# Mutating a nanobody against a CarboxypepD_reg-like protein

Our target is a CarboxypepD_reg-like domain-containing protein from Bacteroidales, possibly just one domain of it.

Target sequence: MLQNSRIRLSAVRFLFIFMILSYCNSAYSQNRIIKGIVVDECDLEPIIDVRIIVNDSNYVGVTDINGRFQIEIPLSVNEISFRALAMEDVNLKLSEKCDNIELIMIGRAYYDFMSYRKINKERRKLYKQLPFLHKKAYEKGVFQSPEPCCMQEFVERTKERTP

Starting nanobody, numbered sequentially along the chain: QVQLVESGGGLVQPGGRLRLSCAASGFTLSKYFMQWYRQSPGTERELVAAITHLTDLADYGDSVKGRFTISRDNAKTTVYLEMNSLKPEDTATYYCSADKGFTEYWGRGTQVTVSS

A model of the two together, with the target as the first chain:
């Protein structure tokens, strides 16, 4: 009788410890859901097959035929990358309140043909127009907000071109 | 309906000049990077000139730099290629194209032949 009680008490303590460890691990691994839409700069048309990447290499999602996506990422992630064929890569620094990303991606087909100086002049002017294009996408009903919740940073292209 | 229509090709002697025109319709020309490609039989299509849509900055392939000039007139919805000091190696079909990250629209081409 006493021996059976001691075995059951030990098993209950192991189960409590296991349940506490599992509960703590779940609390540390809380996720956020991020959704949105990706369109091109030229026509504000959806871009299919935009790859969504976190932590430099972790593929977490892709846009559908309507340019829409929904991903679930750990709360510890503070940067998200968007990559698509023939489009300029986008890296966004996530804020705590940016859960609906409405992104305009810029084409890069000429980057290997034209000098970086000329391309960066064009890109700089286009980045200045992004707030207007965002509002235009909102007025057309493509975007749900007139302003982005995460800003696209302009970074000059300085990668070495082939001679 | 979207169209790019090239014109101005023809037969010219070495050292001659031609002006190609690309009339665009059915889309907003000023929102596209515009390009001229060329292709000779048995070769891959070659990008020879491009012009940006916001800044009107142009660049050229090494084989034509200093001899060719691309320009656009958005009011006339037309892109031009001024070709000077033409060489036999410039003999090709020349295509106008519109690009927004990939080439979306192509013209049917105009033939340029440089021969004595």
């Amino acid at each position: 009788m006493l021996q059976n009680s001691r075995i059951r008490l030990s098993a209950v303590r192991f189960l409590f410890i296991f349940m506490i460890l599992s509960y703590c691990n779940s609390a540390y691994s809380q996720n956020r859901i991020i959704k949105g839409i990706v369109v091109d700069e030229c026509d504000l048309e959806p871009i299919i097959d935009v790859r969504i990447i976190v932590n430099d290499s972790n593929y977490v999602g892709v846009t559908d035929i309507n340019g829409r996506f929904q991903i679930e990422i750990p709360l510890s992630v503070n940067e998200i990358s968007f990559r698509a064929l023939a489009m300029e890569d986008v890296n966004l620094k996530l804020s705590e309140k940016c859960d609906n990303i409405e992104l305009i991606m810029i084409g890069r087909a000429y980057y290997d043909f034209m000098s970086y100086r000329k391309i960066n002049k064009e890109r700089r002017k286009l980045y200045k127009q992004l707030p207007f294009l965002h509002k235009k996408a909102y007025e057309k009903g493509v975007f749900q907000s007139p302003e982005p919740c995460c800003m696209q940073e302009f970074v000059e292209r300085t990668k070495e071109r082939t001679p | 309906q979207v169209q790019l229509v090239e014109s101005g090709g023809g037969l010219v002697q070495p050292g001659g000049r031609l002006r190609l025109s690309c009339a665009a319709s059915g889309f907003t020309l000023s929102k596209y990077f515009m390009q001229w490609y060329r292709q000779s039989p048995g070769t891959e299509r070659e990008l020879v000139a491009a012009i940006t849509h916001l800044t009107d900055l142009a660049d050229y392939g090494d084989s034509v730099k200093g001899r060719f000039t691309i320009s656009r007139d958005n009011a006339k919805t037309t892109v031009y290629l001024e070709m000077n000091s033409l060489k036999p190696e410039d003999t090709a079909t020349y295509y106008c194209s519109a690009d927004k990250g990939f080439t979306e629209y192509w013209g049917r081409g105009t033939q340029v032949t440089v021969s004595s």

Every structure and every effect on binding we discuss is a computed prediction, not a measurement.

## K31Y/F102S

We begin with K31Y/F102S, which is predicted to bind more tightly than the starting design. In the nanobody's CDR1, K31 rests against target C42, with its positive charge close to target K136. Tyrosine only grazes this patch, but it is neutral, which may relieve a repulsion. In CDR3, phenylalanine and serine alike make only marginal contact, while nearby K100 gains packing against target D40. The mutations arrive together, so we cannot divide the credit. Both carry forward, and this variant becomes the parent.

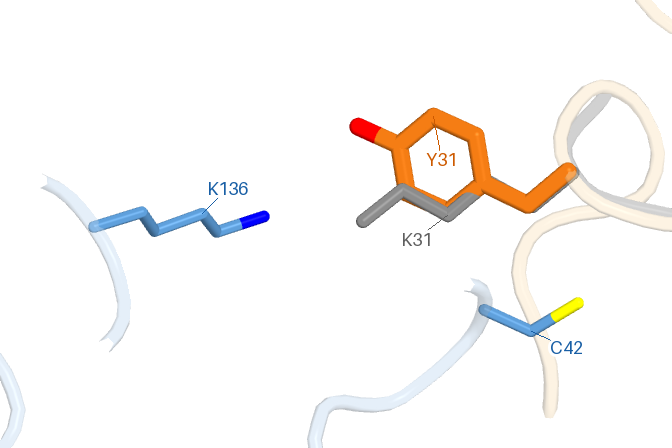
K31Y near target C42 and K136, with the old side chain gray, the new one orange and target residues blue. Here and below, any dashes link polar atoms that lie close in one sampled model; some don't hold up in repeat predictions, and the text doesn't count them.

## F33L/T52S

F33L/T52S ranks far worse, and it cannot be placed reliably on the target. In the parent, F33 of CDR1 lies against target Y110, while T52 of CDR2 touches target M114 and hydrogen-bonds to E122. Leucine gives up an aromatic ring, and serine keeps the hydroxyl but loses a methyl. Either could loosen the fit.

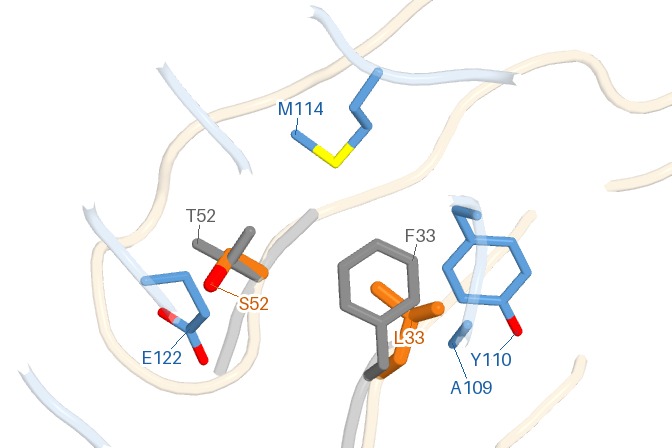
F33L/T52S laid onto the parent's pose, with target A109, Y110, M114 and E122.

## L54Y/A58E

Next is L54Y/A58E, both in CDR2, and it is expected to be a much weaker binder. The parent's L54 nestles against a target helix at E122, K125, L126 and Q129. Tyrosine still reaches L126 and Q129, but loses the packing against E122 and K125 and the backbone hydrogen bond to K125. Position 58 keeps its backbone bond to target K118. The ring may fit the helix poorly, though the glutamate could also contribute.

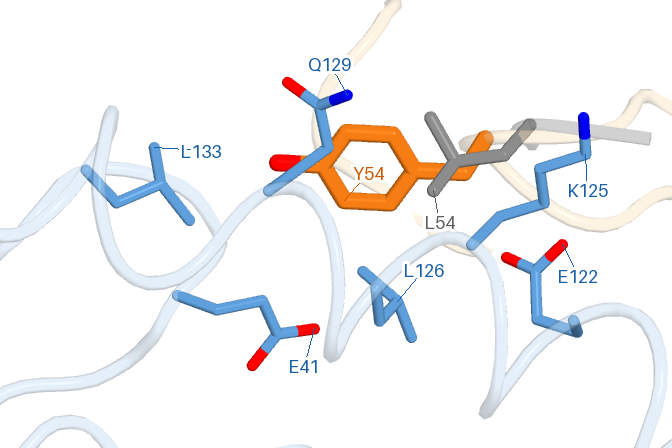
L54Y with target E41, E122, K125, L126, Q129 and L133.

## L57M

With L57M, the design comes out behind in the prediction. L57 sits in CDR2 against target K118 and K121, lysines whose long carbon stems offer a surface to lean on. Methionine touches the same residues, so the contacts do not explain the loss.

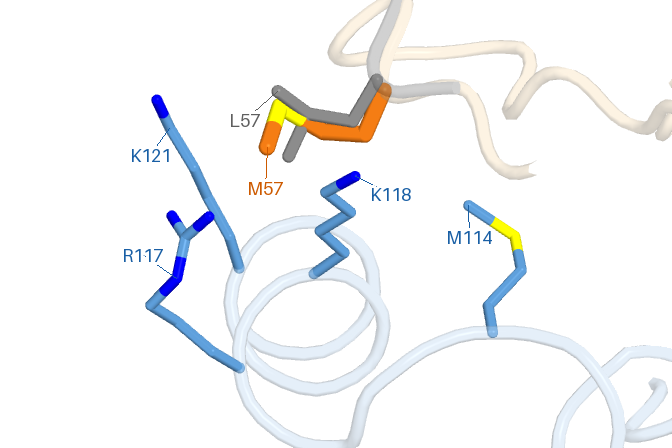
L57M with target M114, R117, K118 and K121.

## D59S

D59S ranks about level with the parent. In CDR2, D59 forms a salt bridge with target K118, hydrogen-bonds to the backbone of S115 and touches F113 and M114. Serine gives up the bridge, but stays against F113 and M114 and bonds to the backbone of F113 instead. That new bond may compensate. With no gain, we keep the aspartate.

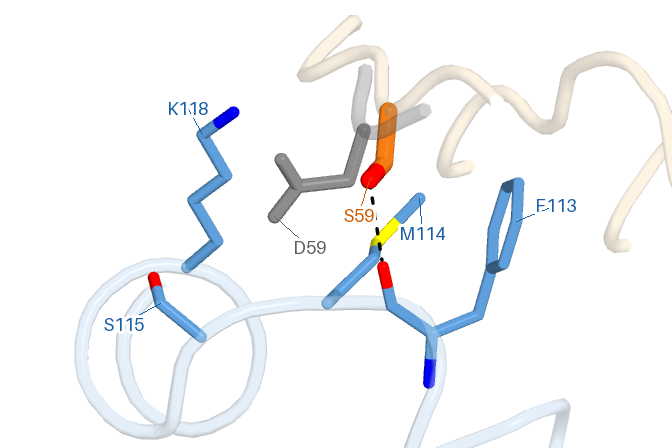
D59S with target F113, M114, S115 and K118.

## D59N

At the same position, D59N underperforms badly in silico, with no dependable binding geometry. Asparagine is nearly the shape of aspartate but has no charge to pair with target K118. Charge cannot be the whole story, since serine is tolerated. Perhaps the amide can neither keep aspartate's interactions nor adopt those of the smaller serine.

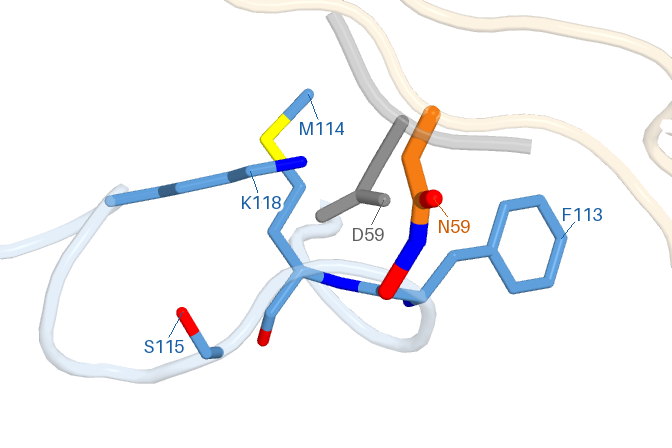
D59N with target F113, M114, S115 and K118.

## T52H

T52H is predicted to bind far more weakly, and its position on the target is uncertain. Threonine fits against target M114 and E122 while hydrogen-bonding to the glutamate. Histidine can form hydrogen bonds too, but its ring probably cannot reproduce that compact fit.

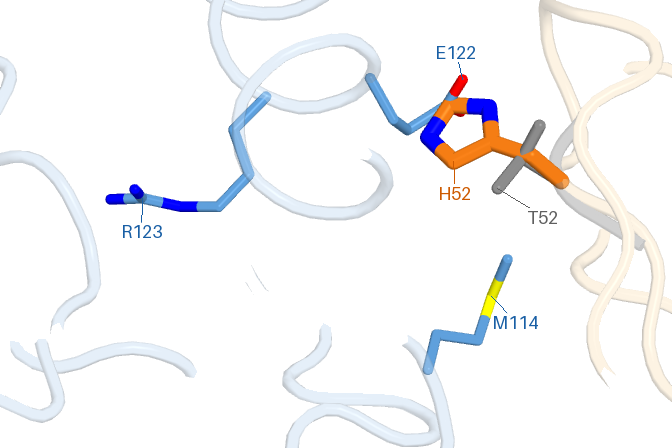
T52H laid onto the parent's pose, with target M114, E122 and R123.

## F33Y

F33Y makes no real difference to the prediction. The ring still lies against target Y110 and now also touches E122, while the nanobody's H53 picks up a hydrogen bond to target E41. The added hydroxyl seems to be tolerated without benefit, so the parent keeps F33.

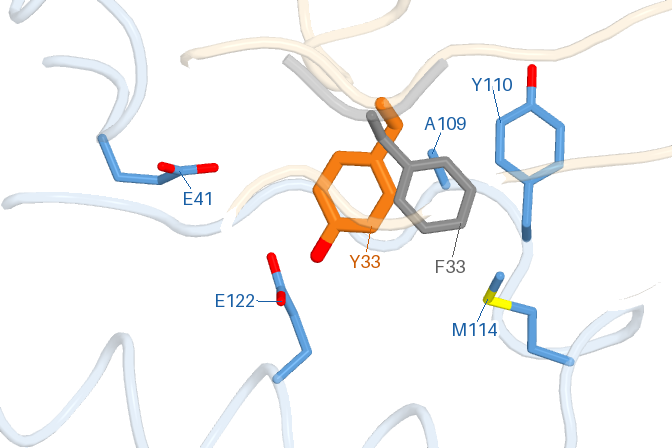
F33Y with target E41, A109, Y110, M114 and E122.

## S102P

Back in CDR3, S102P ranks far worse. Serine only brushes target D40, I47 and M87. Proline settles against M87, but the nanobody's K100 loses its packing against target D40. Proline restricts the backbone, so it may reshape the loop at a cost that the new contact cannot repay.

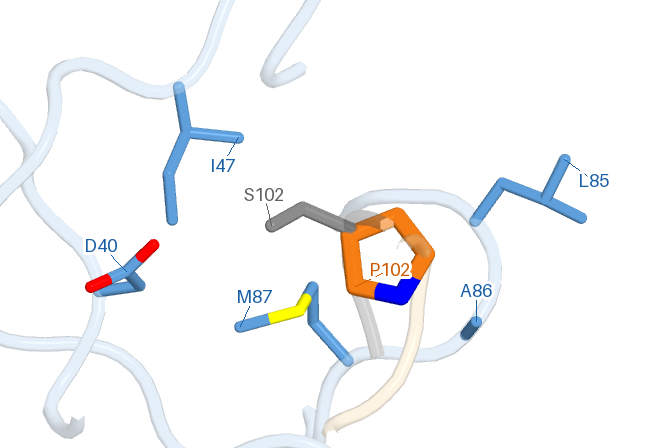
S102P with target D40, I47, L85, A86 and M87.

## T52A

T52A comes out far behind in the prediction, with no trustworthy placement on the target. Alanine has no hydroxyl to offer target E122 and less surface to set against M114. Since a smaller residue fares poorly just as the larger histidine does, this spot seems to call for threonine's particular combination of shape and hydrogen bonding.

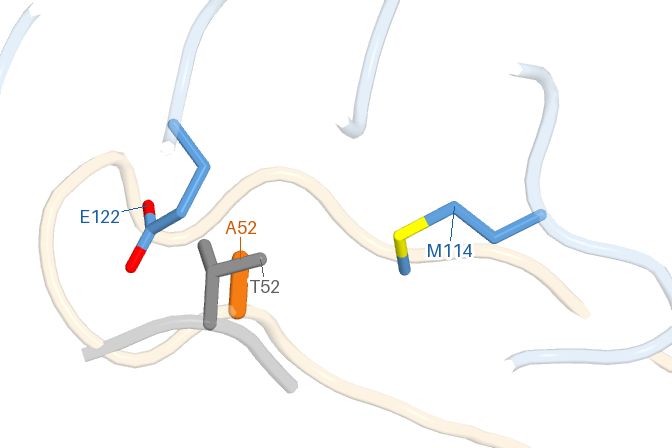
T52A with target M114 and E122.

## Y31S

Y31S outperforms the parent in silico. Where tyrosine merely skims target E41, C42 and K136, serine sits directly against C42. The nanobody's H53 also gains a hydrogen bond to target E41, although its A50 and L54 slip away from target Y110 and Q129, respectively. A small, neutral residue may let CDR1 seat better on the target's C42 loop. This variant is our new parent, carrying S31 and S102.

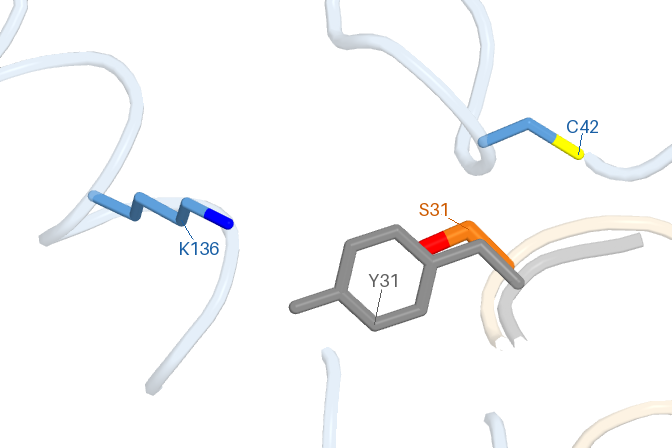
Y31S with target C42 and K136.

## L57E

L57E performs on a par with the new parent in the prediction. Glutamate keeps leucine's contacts with target K118 and K121 and adds a salt bridge to K121. Why no gain? An exposed ion pair may only just repay the cost of taking its charges away from water. We stay with leucine.

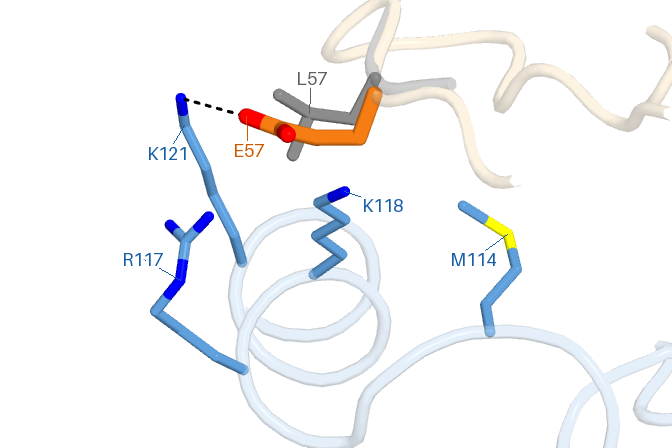
L57E with target M114, R117, K118 and K121.

## S31W/L54Q

S31W/L54Q is expected to be a far weaker binder. Tryptophan keeps the contact with target C42 and reaches L133, but the neighboring Y32 stops packing against target C42 and D43, and H53 loses its bond to target E41. Glutamine retains leucine's contacts along the helix, though with a more polar side chain. The bulky ring may push CDR1 off its seat, but we cannot separate the two mutations.

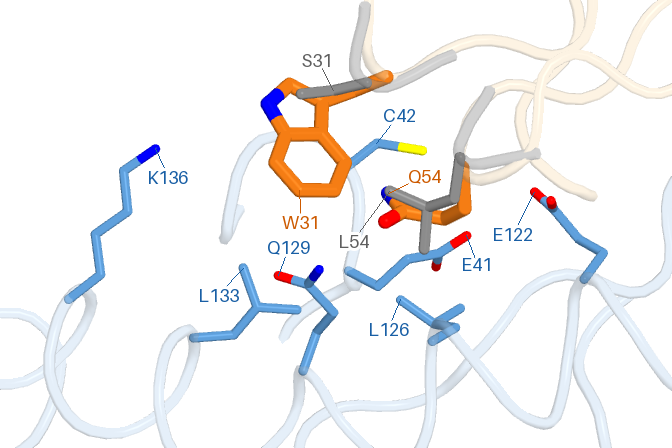
S31W/L54Q with target E41, C42, E122, L126, Q129, L133 and K136.

## Y32F/L57I

Y32F/L57I ranks worse than the parent. Y32 in CDR1 rests on target C42 and D43 and hydrogen-bonds to D43. Phenylalanine, lacking the hydroxyl, loses that bond and hardly reaches D43. Isoleucine still meets target K118 and K121. Elsewhere, the nanobody's D59 loses its bond to the backbone of target S115, and K100 its salt bridge to target E45. The missing hydroxyl is a plausible cause, but isoleucine's different branching may matter too.

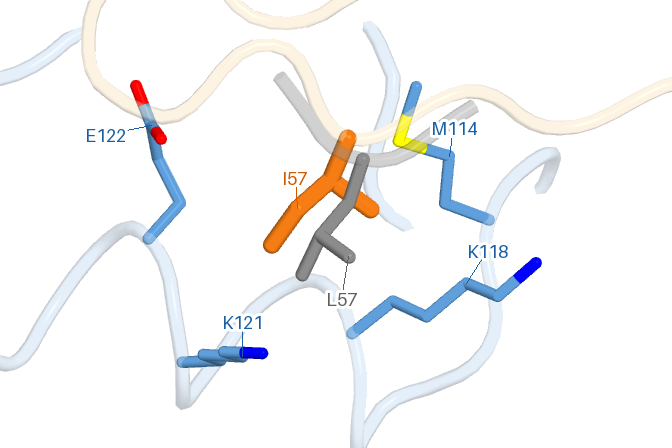
L57I with target M114, K118, K121 and E122.

## L54D

L54D is predicted to bind much more weakly, and no convincing arrangement of the complex emerges. Leucine lays a nonpolar surface against target E122, K125 and L126. Aspartate is shorter and brings a negative charge close to E122, so it probably both loses packing and meets repulsion, despite the nearby lysine.

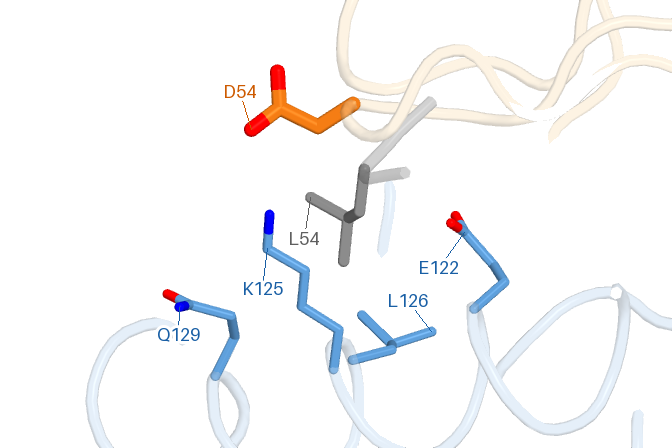
L54D laid onto the parent's pose, with target E122, K125, L126 and Q129.

## H53R/D99W

H53R/D99W underperforms by a wide margin in silico. In CDR2, arginine turns histidine's hydrogen bond with target E41 into a salt bridge and touches C42. In CDR3, tryptophan packs against target A109, which aspartate only grazes. Yet the nanobody's Y32 loses its hold on target C42 and D43, hydrogen bond included. Either large side chain might displace it, and the new contacts appear not to make up for that.

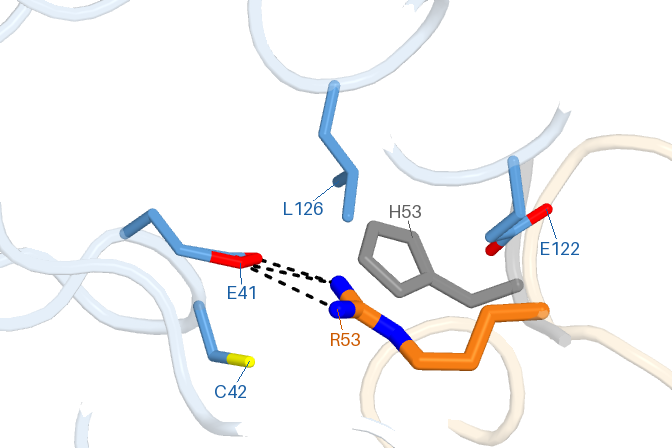
H53R with target E41, C42, E122 and L126.

## H53I/D59N

With H53I/D59N, the design ranks far worse and its docking is unreliable. Isoleucine's side chain cannot hydrogen-bond to target E41, and asparagine cannot form the salt bridge with target K118. D59N alone is already very damaging in the earlier parent, so we learn little about isoleucine here.

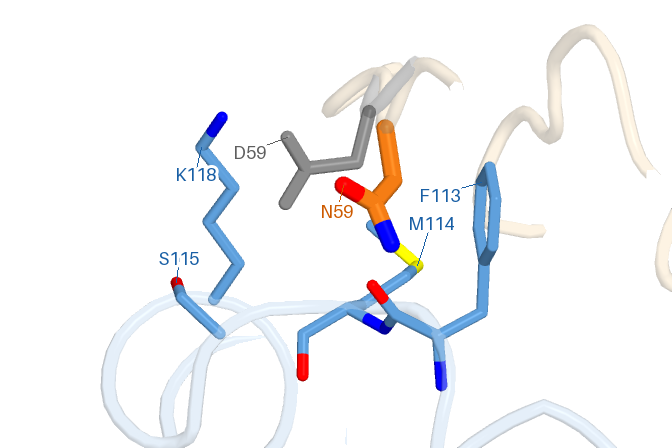
D59N laid onto the parent's pose, with target F113, M114, S115 and K118.

## S31P/L54F

S31P/L54F falls far behind in the prediction, and where it would sit is unclear. Proline constrains the CDR1 backbone where serine meets target C42. Phenylalanine sets a rigid ring where leucine fits against target E122, K125 and L126. Either change, or both, could upset the interface.

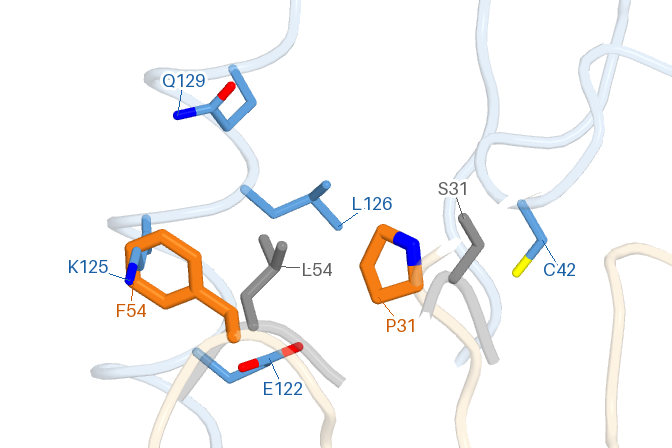
S31P/L54F laid onto the parent's pose, with target C42, E122, K125, L126 and Q129.

## The best design and what the target wants

Our best design carries K31S/F102S relative to the start. It ranks far better than the starting nanobody, and its predicted interface is moderately confident.

Final sequence: QVQLVESGGGLVQPGGRLRLSCAASGFTLSSYFMQWYRQSPGTERELVAAITHLTDLADYGDSVKGRFTISRDNAKTTVYLEMNSLKPEDTATYYCSADKGSTEYWGRGTQVTVSS

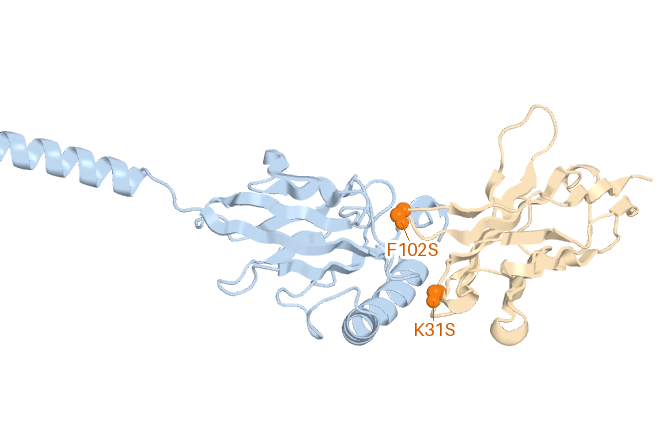
The whole final complex, with the target pale blue, the nanobody pale orange and the side chains that differ from the start as orange spheres.

The predictions favor a closely fitted CDR2 along the target's helical face. That means threonine at nanobody position 52, hydrogen-bonding to target E122 with help from T55, and leucine at 54 against target K125 and L126. Position 57 accepts leucine or glutamate beside target K118 and K121. Position 59 accepts aspartate or serine, each bonding to the target's backbone. Nearby, phenylalanine or tyrosine at 33 covers target Y110, while L47 and A50 meet target F113.

On the target's acidic loop, they favor a small, neutral serine at nanobody position 31 against C42. The best design also keeps Y32 bonded to target D43, H53 bonded to target E41, and the positive K100 paired with target D40, D43 and E45, with S102 resting on target I47.

They disfavor histidine or alanine at 52, aspartate at 54, methionine at 57, asparagine at 59 and proline at 102. Bulky replacements at 31, 53, 54 and 99 also call for caution, although their large predicted losses come from paired mutations. Above all, the predictions give us little reason to chase a new contact or salt bridge at the expense of the fit already in place.